# Antibody Fv substitutions against a DUF192 domain-containing protein

The target was a DUF192 domain-containing protein from Pseudomonadota.

Target sequence: MLAAAGMAAVAGAQIAPIEDLTRFPRAVVEIETRDRVHRFDVRIADTPARQAQGLMFVRDLPADEGMLFVHEKPRPVSMWMKNTYIELDMLFAGADGRIVHIAERARPHSLDTIGTDVPVAAVLEIRGGEVERRGIRVGDRLEWRRVE

Starting heavy (HC) and light (LC) chains, each numbered sequentially: VH: DVQLQESGPSLVKPSQTLSLTCSVTGDSISGIRWSWIRKFPGNRLEYMGYVNSFGNPYYNPSLKSRISITRDTSKNQYYLDLNSVTTEDTATYYCANRAGYYWGQGTLVTVSA VL: DIVLTQSPATLSVTPGNSVSLSCRASQSVDDRLHWYQQKSHESPRLLIKYASESESGIPSRFSGSGSGTDFTLSINSVETEDFGMYFCQQTLSPPFTFGGGTKLEIK

Co-folded model of the target and the binder:
């Protein structure tokens, strides 16, 4: 189950985060673009519960921070903006770290599903507009390392 | 501004390990990926592998059982070890930043009895 | 591995004429295709990155085009300093393979 796997989602009324984000593991993500390497300090959504929560209820996200959703086995994933207050860019990466799909400026509170049919191993969510500002494109390579 | 310089032996005997050093000046090696590439007689280039910004290597599968790429960020150097060499490993060896944007001077290594 | 096939293997040209060098990939590499020049006794020099973006300091007579599987390096009005080897490289999927090269030589 991912942050938008609608079938397993409880209909309705989650009005607060299930888990304090400070308990999520930390990582550094680096994305190599044509001009430079971009670095993000992220929290890792590595369990179904954390993935279902994602960045829900977050009201402020620094431009160099985000959330990395990781899957033990690559698969098609669906994301949504349920209970999400801020615009997000979503970067979908395959097992080799190559970004295969980007959804820019996902609309807050939208229940529309966002995803790709291609198997992915990770999804990075960052502040909306950062993909454009940084020149990140499909085909750029995303690598990450757990910090703690 | 970034400069790369390969160093190591110019002659290695068959079955030995070829060991090379790339010394980098003008930037830190910890922030991007760094590659080893070789050029055989006859102008064929082979991508050997890299070490990434986190210190993790990638090896060309054609060399996987024989190759090791490591780094030492305190010396701003990264290294190539190629085990069990044969005369077919005779080539000019280059270090390069990223996947091959800027190259070192290159060092010819001859494998001969 | 993604195979890059360069043609022709050798291209003889009179200075002042224009030429085109071909690089064909065995599968799509999108625009992750780069061109290098290597003169005798020198290291390869990056000319064009991402299929068509000229590297800083490269003469404007060099240009690149193409995407997917079919790429071209063009040299308008070849100069005597341009003779040497030209290689393409893909960087979409490791190993980041090179083409076999085109030798540009004086006719």
């Amino acid at each position: 189950m991912l942050a938008a796997a609608g079938m397993a989602a409880v209909a309705g009324a989650q009005i607060a985060p299930i888990e304090d984000l400070t308990r999520f593991p930390r990582a550094v993500v680096e994305i190599e673009t044509r001009d430079r390497v971009h670095r993000f300090d992220v929290r890792i959504a590595d369990t179904p519960a954390r993935q279902a929560q994602g960045l829900m209820f977050v009201r402020d996200l620094p431009a160099d921070e985000g959330m990395l959703f990781v899957h033990e086995k690559p698969r098609p994933v669906s994301m949504w903006m349920k209970n999400t207050y801020i615009e997000l860019d979503m970067l979908f990466a395959g097992a080799d770290g190559r970004i295969v799909h980007i959804a820019e400026r996902a609309r807050p509170h939208s229940l529309d599903t966002i995803g790709t049919d291609v198997p992915v191993a990770a999804v990075l969510e960052i502040r909306g507009g950062e993909v454009e500002r940084r020149g990140i494109r499909v085909g750029d390579r995303l690598e990450w390392r757990r910090v703690e | 501004d970034v400069q790369l310089q390969e160093s190591g032996p110019s002659l290695v005997k068959p079955s030995q390990t070829l060991s090379l050093t790339c010394s980098v000046t003008g930037d830190s090696i910890s922030g991007i990926r760094w590659s080893w590439i070789r050029k055989f007689p006859g102008n064929r280039l082979e991508y050997m592998g890299y070490v990434n910004s986190f210190g993790n290597p990638y090896y060309n599968p054609s060399l996987k059982s024989r190759i090791s790429i490591t780094r030492d960020t305190s010396k701003n150097q990264y290294y190539l070890d190629l085990n069990s060499v044969t005369t077919e490993d005779t080539a000019t060896y280059y270090c390069a930043n990223r996947a091959g944007y800027y190259w070192g001077q290159g060092t010819l290594v001859t494998v001969s009895a | 591995d993604i195979v890059l096939t360069q043609s022709p293997a050798t291209l003889s040209v009179t200075p002042g004429n224009s030429v085109s060098l071909s690089c064909r990939a065995s599968q799509s590499v999108d625009d992750r295709l780069h061109w290098y020049q290597q003169k005798s006794h020198e290291s390869p020099r990056l000319l064009i990155k991402y299929a068509s973006e000229s590297e800083s300091g490269i003469p404007s007579r060099f240009s690149g085009s193409g995407s997917g599987t079919d790429f071209t390096l063009s040299i308008n009005s070849v100069e005597t300093e341009d003779f040497g080897m030209y290689f393409c490289q893909q960087t979409l999927s490791p190993p980041f393979t090179f083409g076999g090269g085109t030798k540009l030589e004086i006719k």

All structures and binding outcomes here are predictions, with no experimental affinity measurements behind them.

Trial 1. HC S53K/Y101F was predicted to weaken binding greatly. In CDR-H2, Ser53 had hydrogen-bonded to target Glu30, while Tyr101 in CDR-H3 only grazed target Arg34. Lysine might have paired with the glutamate, but no reliable complex emerged, and the two substitutions could not be judged separately.

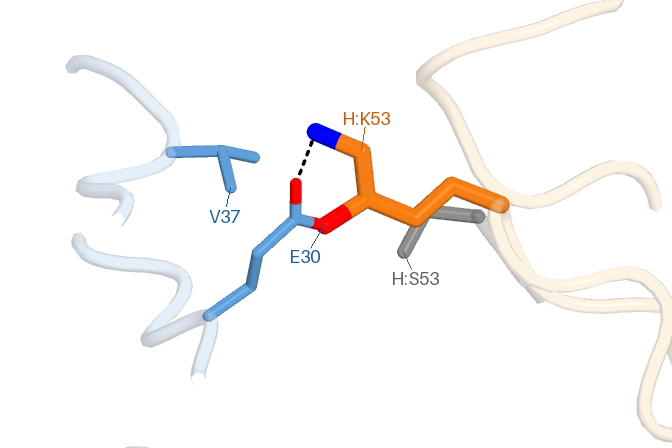
HC S53K near target Glu30 and Val37, with the old side chain gray, the new one orange and target residues blue. Each close-up shows one of several predicted models, with close polar atoms joined by dashes; the description keeps to bonds found in a majority of the models.

Trial 2. With HC G31N/S53L, predicted affinity was much lower. Gly31 in CDR-H1 had lain at the edge of target Val37. Leucine has no hydroxyl to offer target Glu30, which may explain the uncertain docking, though Asn31 could also have contributed.

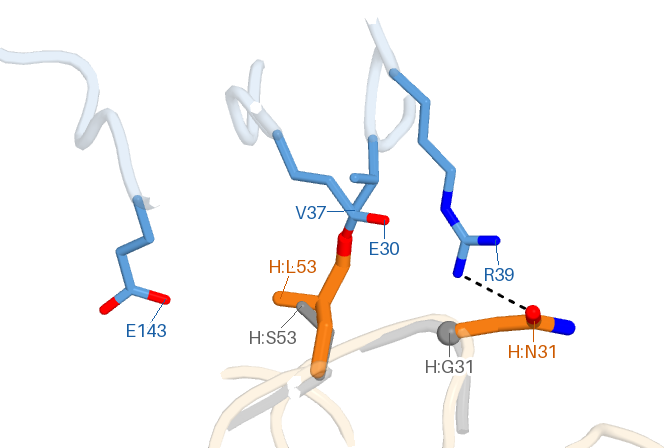
HC G31N/S53L with target Glu30, Val37, Arg39 and Glu143.

Trial 3. LC R32Y sharply lowered predicted affinity, leaving no dependable pose. Despite nearby target Arg137, this CDR-L1 arginine had formed a salt bridge with target Asp140, hydrogen-bonded to the Val138 backbone and rested against Gly139. A neutral ring probably could not replace that charged anchor.

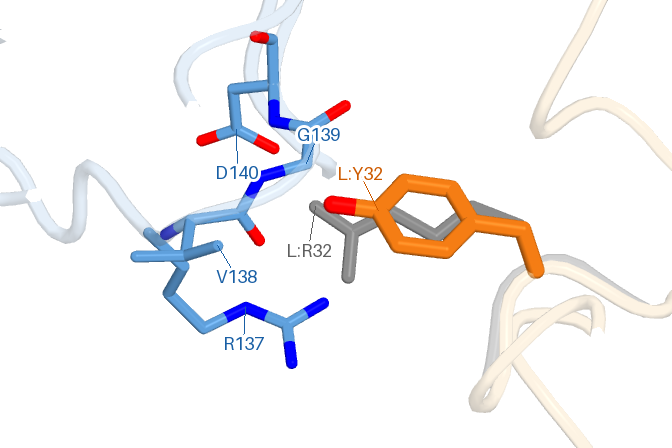
LC R32Y laid onto the earlier pose, with target Arg137, Val138, Gly139 and Asp140.

Trial 4. HC Y101V was predicted to weaken binding severely. The tyrosine's marginal contact with target Arg34 does little to explain why the pose became unreliable. Its ring may instead support CDR-H3.

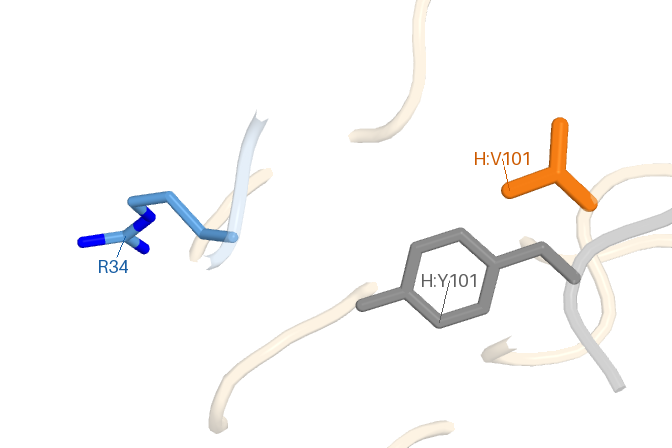
HC Y101V laid onto the earlier pose, beside target Arg34.

Trial 5. For LC L92Q/S93Y, predicted affinity fell steeply and the docking was unresolved. In CDR-L3, Leu92 had leaned on target Arg98 and made a backbone hydrogen bond to target Arg141, which Ser93 only brushed. Either added polarity at 92 or added bulk at 93 might have disturbed the loop.

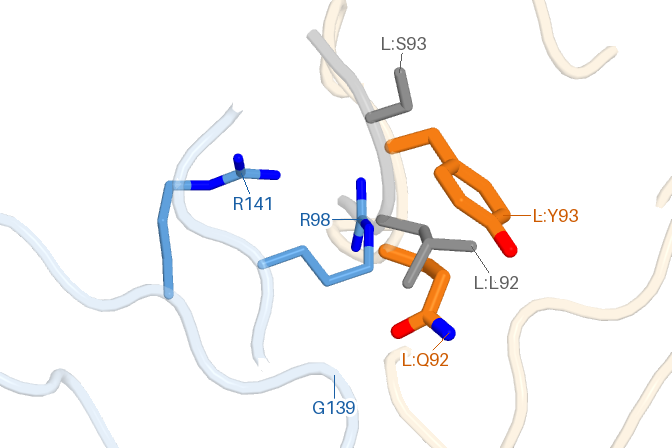
LC L92Q/S93Y with target Arg98, Gly139 and Arg141.

Trial 6. HC Y50H gave much lower predicted affinity. Tyr50, at the start of CDR-H2, had made only slight contact with target Glu143, yet the smaller histidine yielded no trustworthy complex. The contacts leave this unexplained.

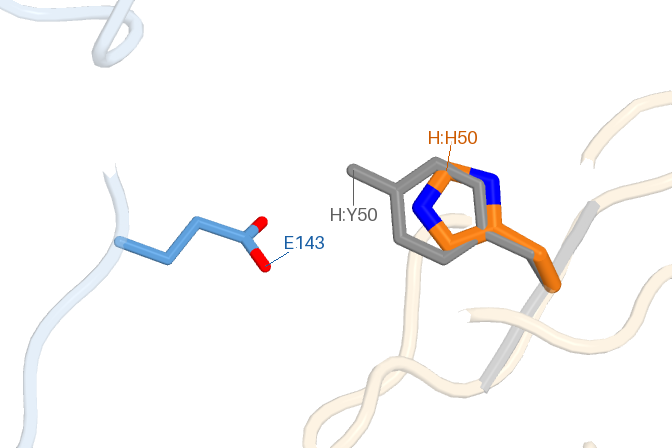
HC Y50H laid onto the earlier pose, beside target Glu143.

Trial 7. HC F54N/LC R32F was predicted to weaken binding markedly. HC Phe54 had covered a strand surface formed by target Val28, Glu30, Glu143, Trp144 and Arg145. Asparagine offers little nonpolar area, and the LC substitution again removed the charge facing target Asp140. Either could have caused the loss of a credible pose.

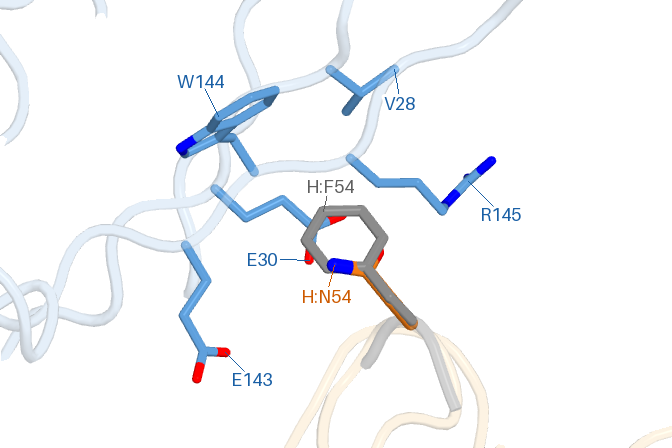
HC F54N laid onto the earlier pose, with target Val28, Glu30, Glu143, Trp144 and Arg145.

Trial 8. LC L92Q alone made predicted affinity far lower, again without a reliable pose, so trial 5 needed no contribution from LC S93Y to explain it. Glutamine retains the backbone that bonded to target Arg141, suggesting that leucine's nonpolar fit against target Arg98 was what mattered.

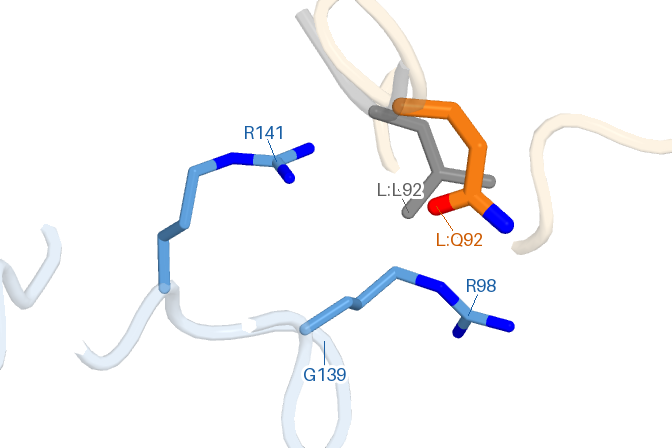
LC L92Q with target Arg98, Gly139 and Arg141.

Trial 9. HC G31N/S53T was predicted to strengthen binding and became the current lead. Thr53 hydrogen-bonded to target Glu30 and Arg39 and nestled against Val37, which Asn31 only skimmed. HC Arg33 added a salt bridge to target Glu30 and a bond to the Arg141 backbone, while LC Leu92 lost its bond to that residue. Trial 2 differed only in having leucine at 53, so a small hydroxyl side chain appeared to suit this site. Asn31's own contribution remained unknown.

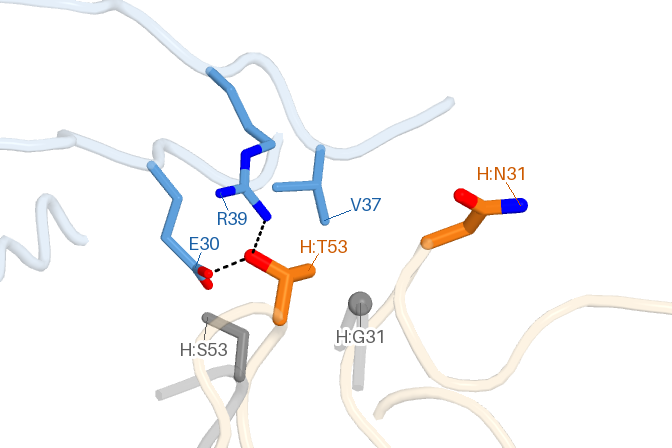
HC G31N/S53T with target Glu30, Val37 and Arg39.

Trial 10. HC Y50N/F54W lowered predicted affinity greatly. In the current lead, Tyr50 hydrogen-bonded to target Arg141 and Glu143, whereas the shorter asparagine made no consistent contact. Trp54 covered much of the same patch as phenylalanine but lost target Val29, Arg39 and the backbone bond to Arg145. HC Arg33 also gave up its new contacts. Neither substitution was tested alone.

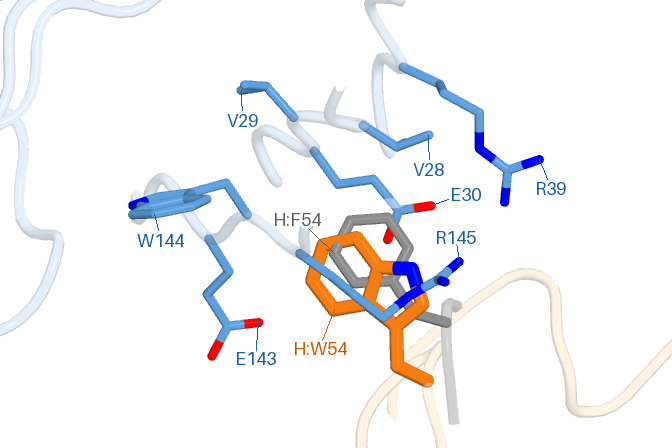
HC F54W with target Val28, Val29, Glu30, Arg39, Glu143, Trp144 and Arg145.

Trial 11. With HC T53Y/LC R32Y, predicted affinity was far lower and the pose uncertain. Tyrosine keeps a hydroxyl at HC 53, but probably holds it too far out for target Glu30 and Arg39. LC R32Y had already been damaging alone, so the HC substitution's effect was unclear.

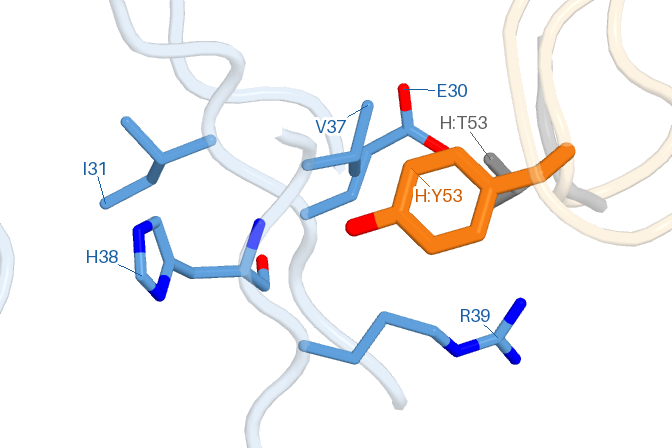
HC T53Y laid onto the earlier pose, with target Glu30, Ile31, Val37, His38 and Arg39.

Trial 12. LC P94L was predicted to weaken binding. Like proline, leucine lay against target Arg141, and LC Leu92 regained its backbone bond there. However, HC Arg33 and HC Tyr50 lost their hydrogen bonds to that arginine, and the Arg33 salt bridge to target Glu30 disappeared. Proline's compact, rigid ring may help keep these neighbors aligned.

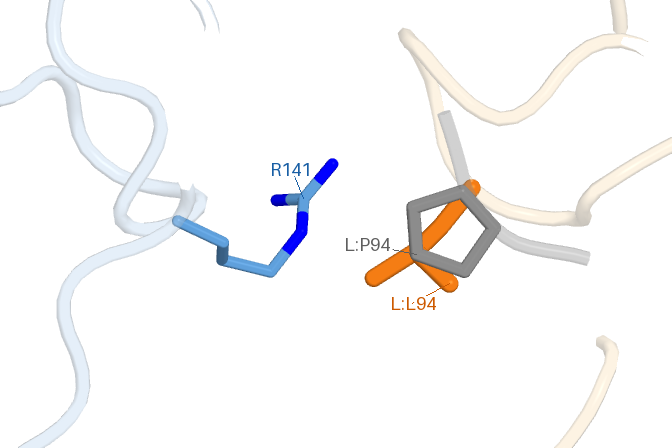
LC P94L beside target Arg141.

Trial 13. HC T53I/LC D31G brought a large drop in predicted affinity, with no convincing pose. Isoleucine retains threonine's branching but lacks the hydroxyl facing target Glu30 and Arg39. Glycine removed the CDR-L1 salt bridge to target Arg137. Both losses were plausible causes.

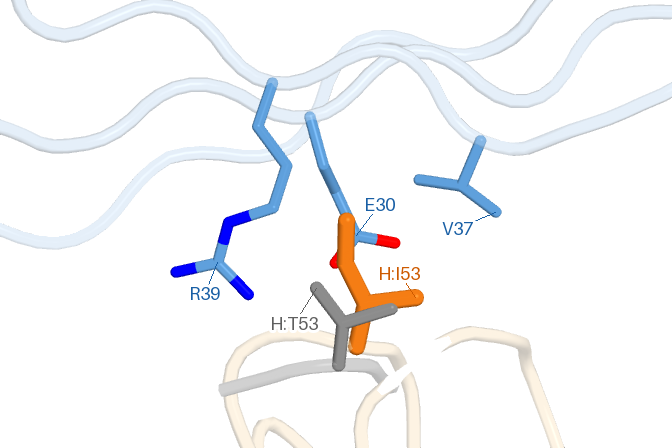
HC T53I laid onto the earlier pose, with target Glu30, Val37 and Arg39.

Trial 14. HC N52E/LC P94F was predicted to weaken binding considerably, and the complex could not be placed reliably. HC Asn52 had touched target Glu30 and hydrogen-bonded to Glu143, so a glutamate there probably met repulsion. Phenylalanine at LC 94 may also have crowded target Arg141.

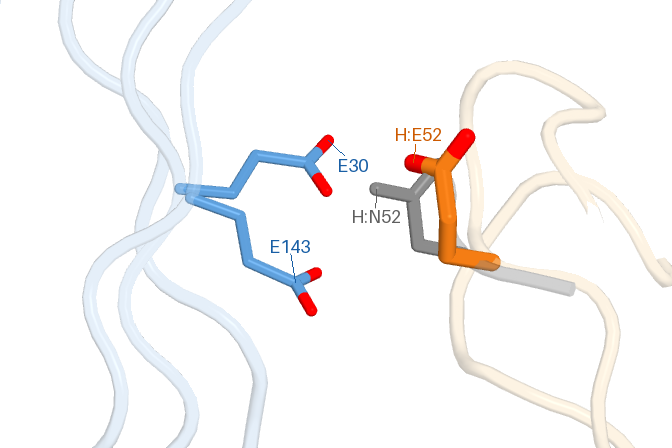
HC N52E with target Glu30 and Glu143.

Trial 15. HC T53S/F54L gave higher predicted affinity and became the current lead, with HC Asn31 retained. The restored serine still hydrogen-bonded to target Glu30 and Arg39, though it no longer pressed against Val37. Leu54 kept contact with target Val28, Glu30, Trp144 and Arg145, including the backbone bond to Arg145, so an aromatic ring seemed unnecessary. HC Asn56 gained a bond to the target Trp144 backbone, while HC Tyr50 lost its bond to Arg141. The smaller pair may have seated CDR-H2 better, but neither was isolated.

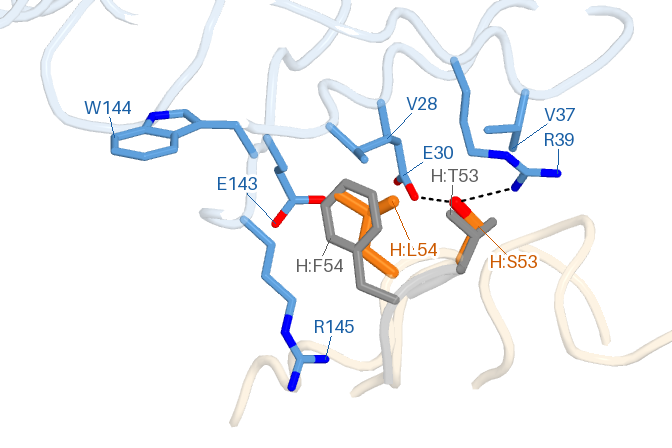
HC T53S/F54L with target Val28, Glu30, Val37, Arg39, Glu143, Trp144 and Arg145.

Trial 16. HC I32T raised predicted affinity and was carried forward. In CDR-H1, isoleucine had rested on target Val37, while threonine only grazed Val37 and Glu32. HC Tyr101 gained a hydrogen bond to the target Arg34 backbone, and HC Asn56 lost its bond to Trp144. The benefit was probably indirect, with the smaller, polar residue letting nearby loops settle differently.

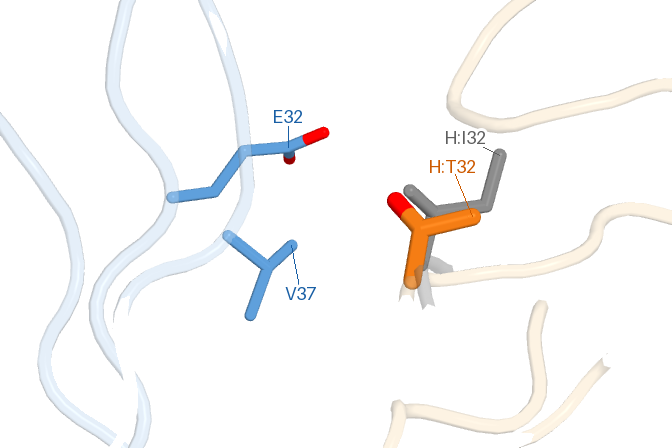
HC I32T with target Glu32 and Val37.

Trial 17. HC R98L was predicted to weaken binding drastically. This CDR-H3 arginine had formed a salt bridge with target Glu32 and hydrogen-bonded to the backbones of Thr33, Arg34 and Asp35. Leucine's side chain can do neither, which likely explains why no dependable pose remained.

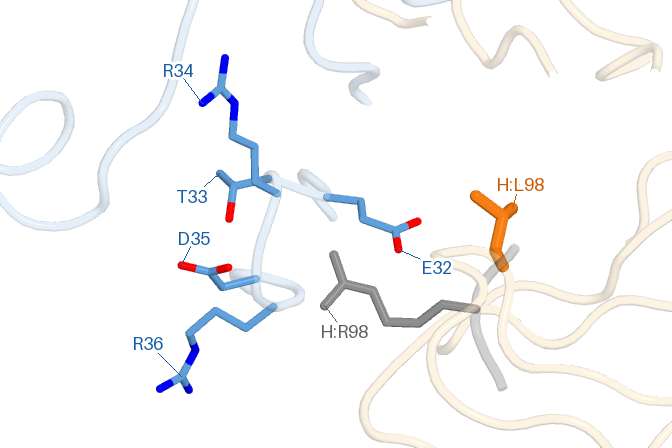
HC R98L with target Glu32, Thr33, Arg34, Asp35 and Arg36.

The best design came from trial 16 and differed from the start by HC G31N/I32T/F54L. Its predicted affinity was much higher, and its interface was modelled with confidence.

Final sequences: VH: DVQLQESGPSLVKPSQTLSLTCSVTGDSISNTRWSWIRKFPGNRLEYMGYVNSLGNPYYNPSLKSRISITRDTSKNQYYLDLNSVTTEDTATYYCANRAGYYWGQGTLVTVSA VL: DIVLTQSPATLSVTPGNSVSLSCRASQSVDDRLHWYQQKSHESPRLLIKYASESESGIPSRFSGSGSGTDFTLSINSVETEDFGMYFCQQTLSPPFTFGGGTKLEIK

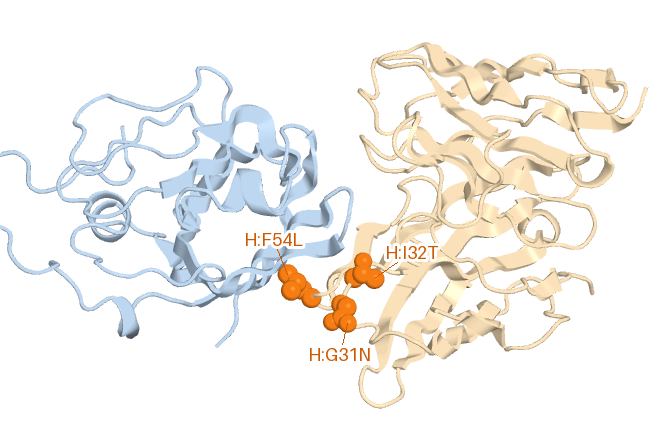
The final complex, with the target pale blue, the binder pale orange and side chains that differ from the start as orange spheres.

The predictions favor positive charges facing the target's acidic strand residues: HC Arg33 at Glu30, Glu32 and Glu143, HC Arg98 at Glu32 and the adjoining backbone, and LC Arg32 at Asp140. In return, LC Asp31 and LC Glu53 pair with target Arg34, and LC Asp31 also with Arg137.

Around target Glu30 and Glu143, they favor neutral hydrogen-bonding groups: serine or threonine at HC 53, asparagine at HC 52 and tyrosine at HC 50. Moderate nonpolar side chains suit the neighboring surfaces, with HC Leu54 over target Val28, Trp144 and Arg145, LC Leu92 against target Arg98, and LC Pro94 beside target Arg141. Threonine is preferred to isoleucine at HC 32, with tyrosine kept at HC 101.

They argue against replacing HC Arg98 or LC Arg32 with uncharged residues, shrinking HC Tyr50 or HC Tyr101, making LC 92 polar or enlarging LC 94. Larger side chains at HC 53 and an acid at HC 52 also look unfavorable, though those appeared only alongside other substitutions.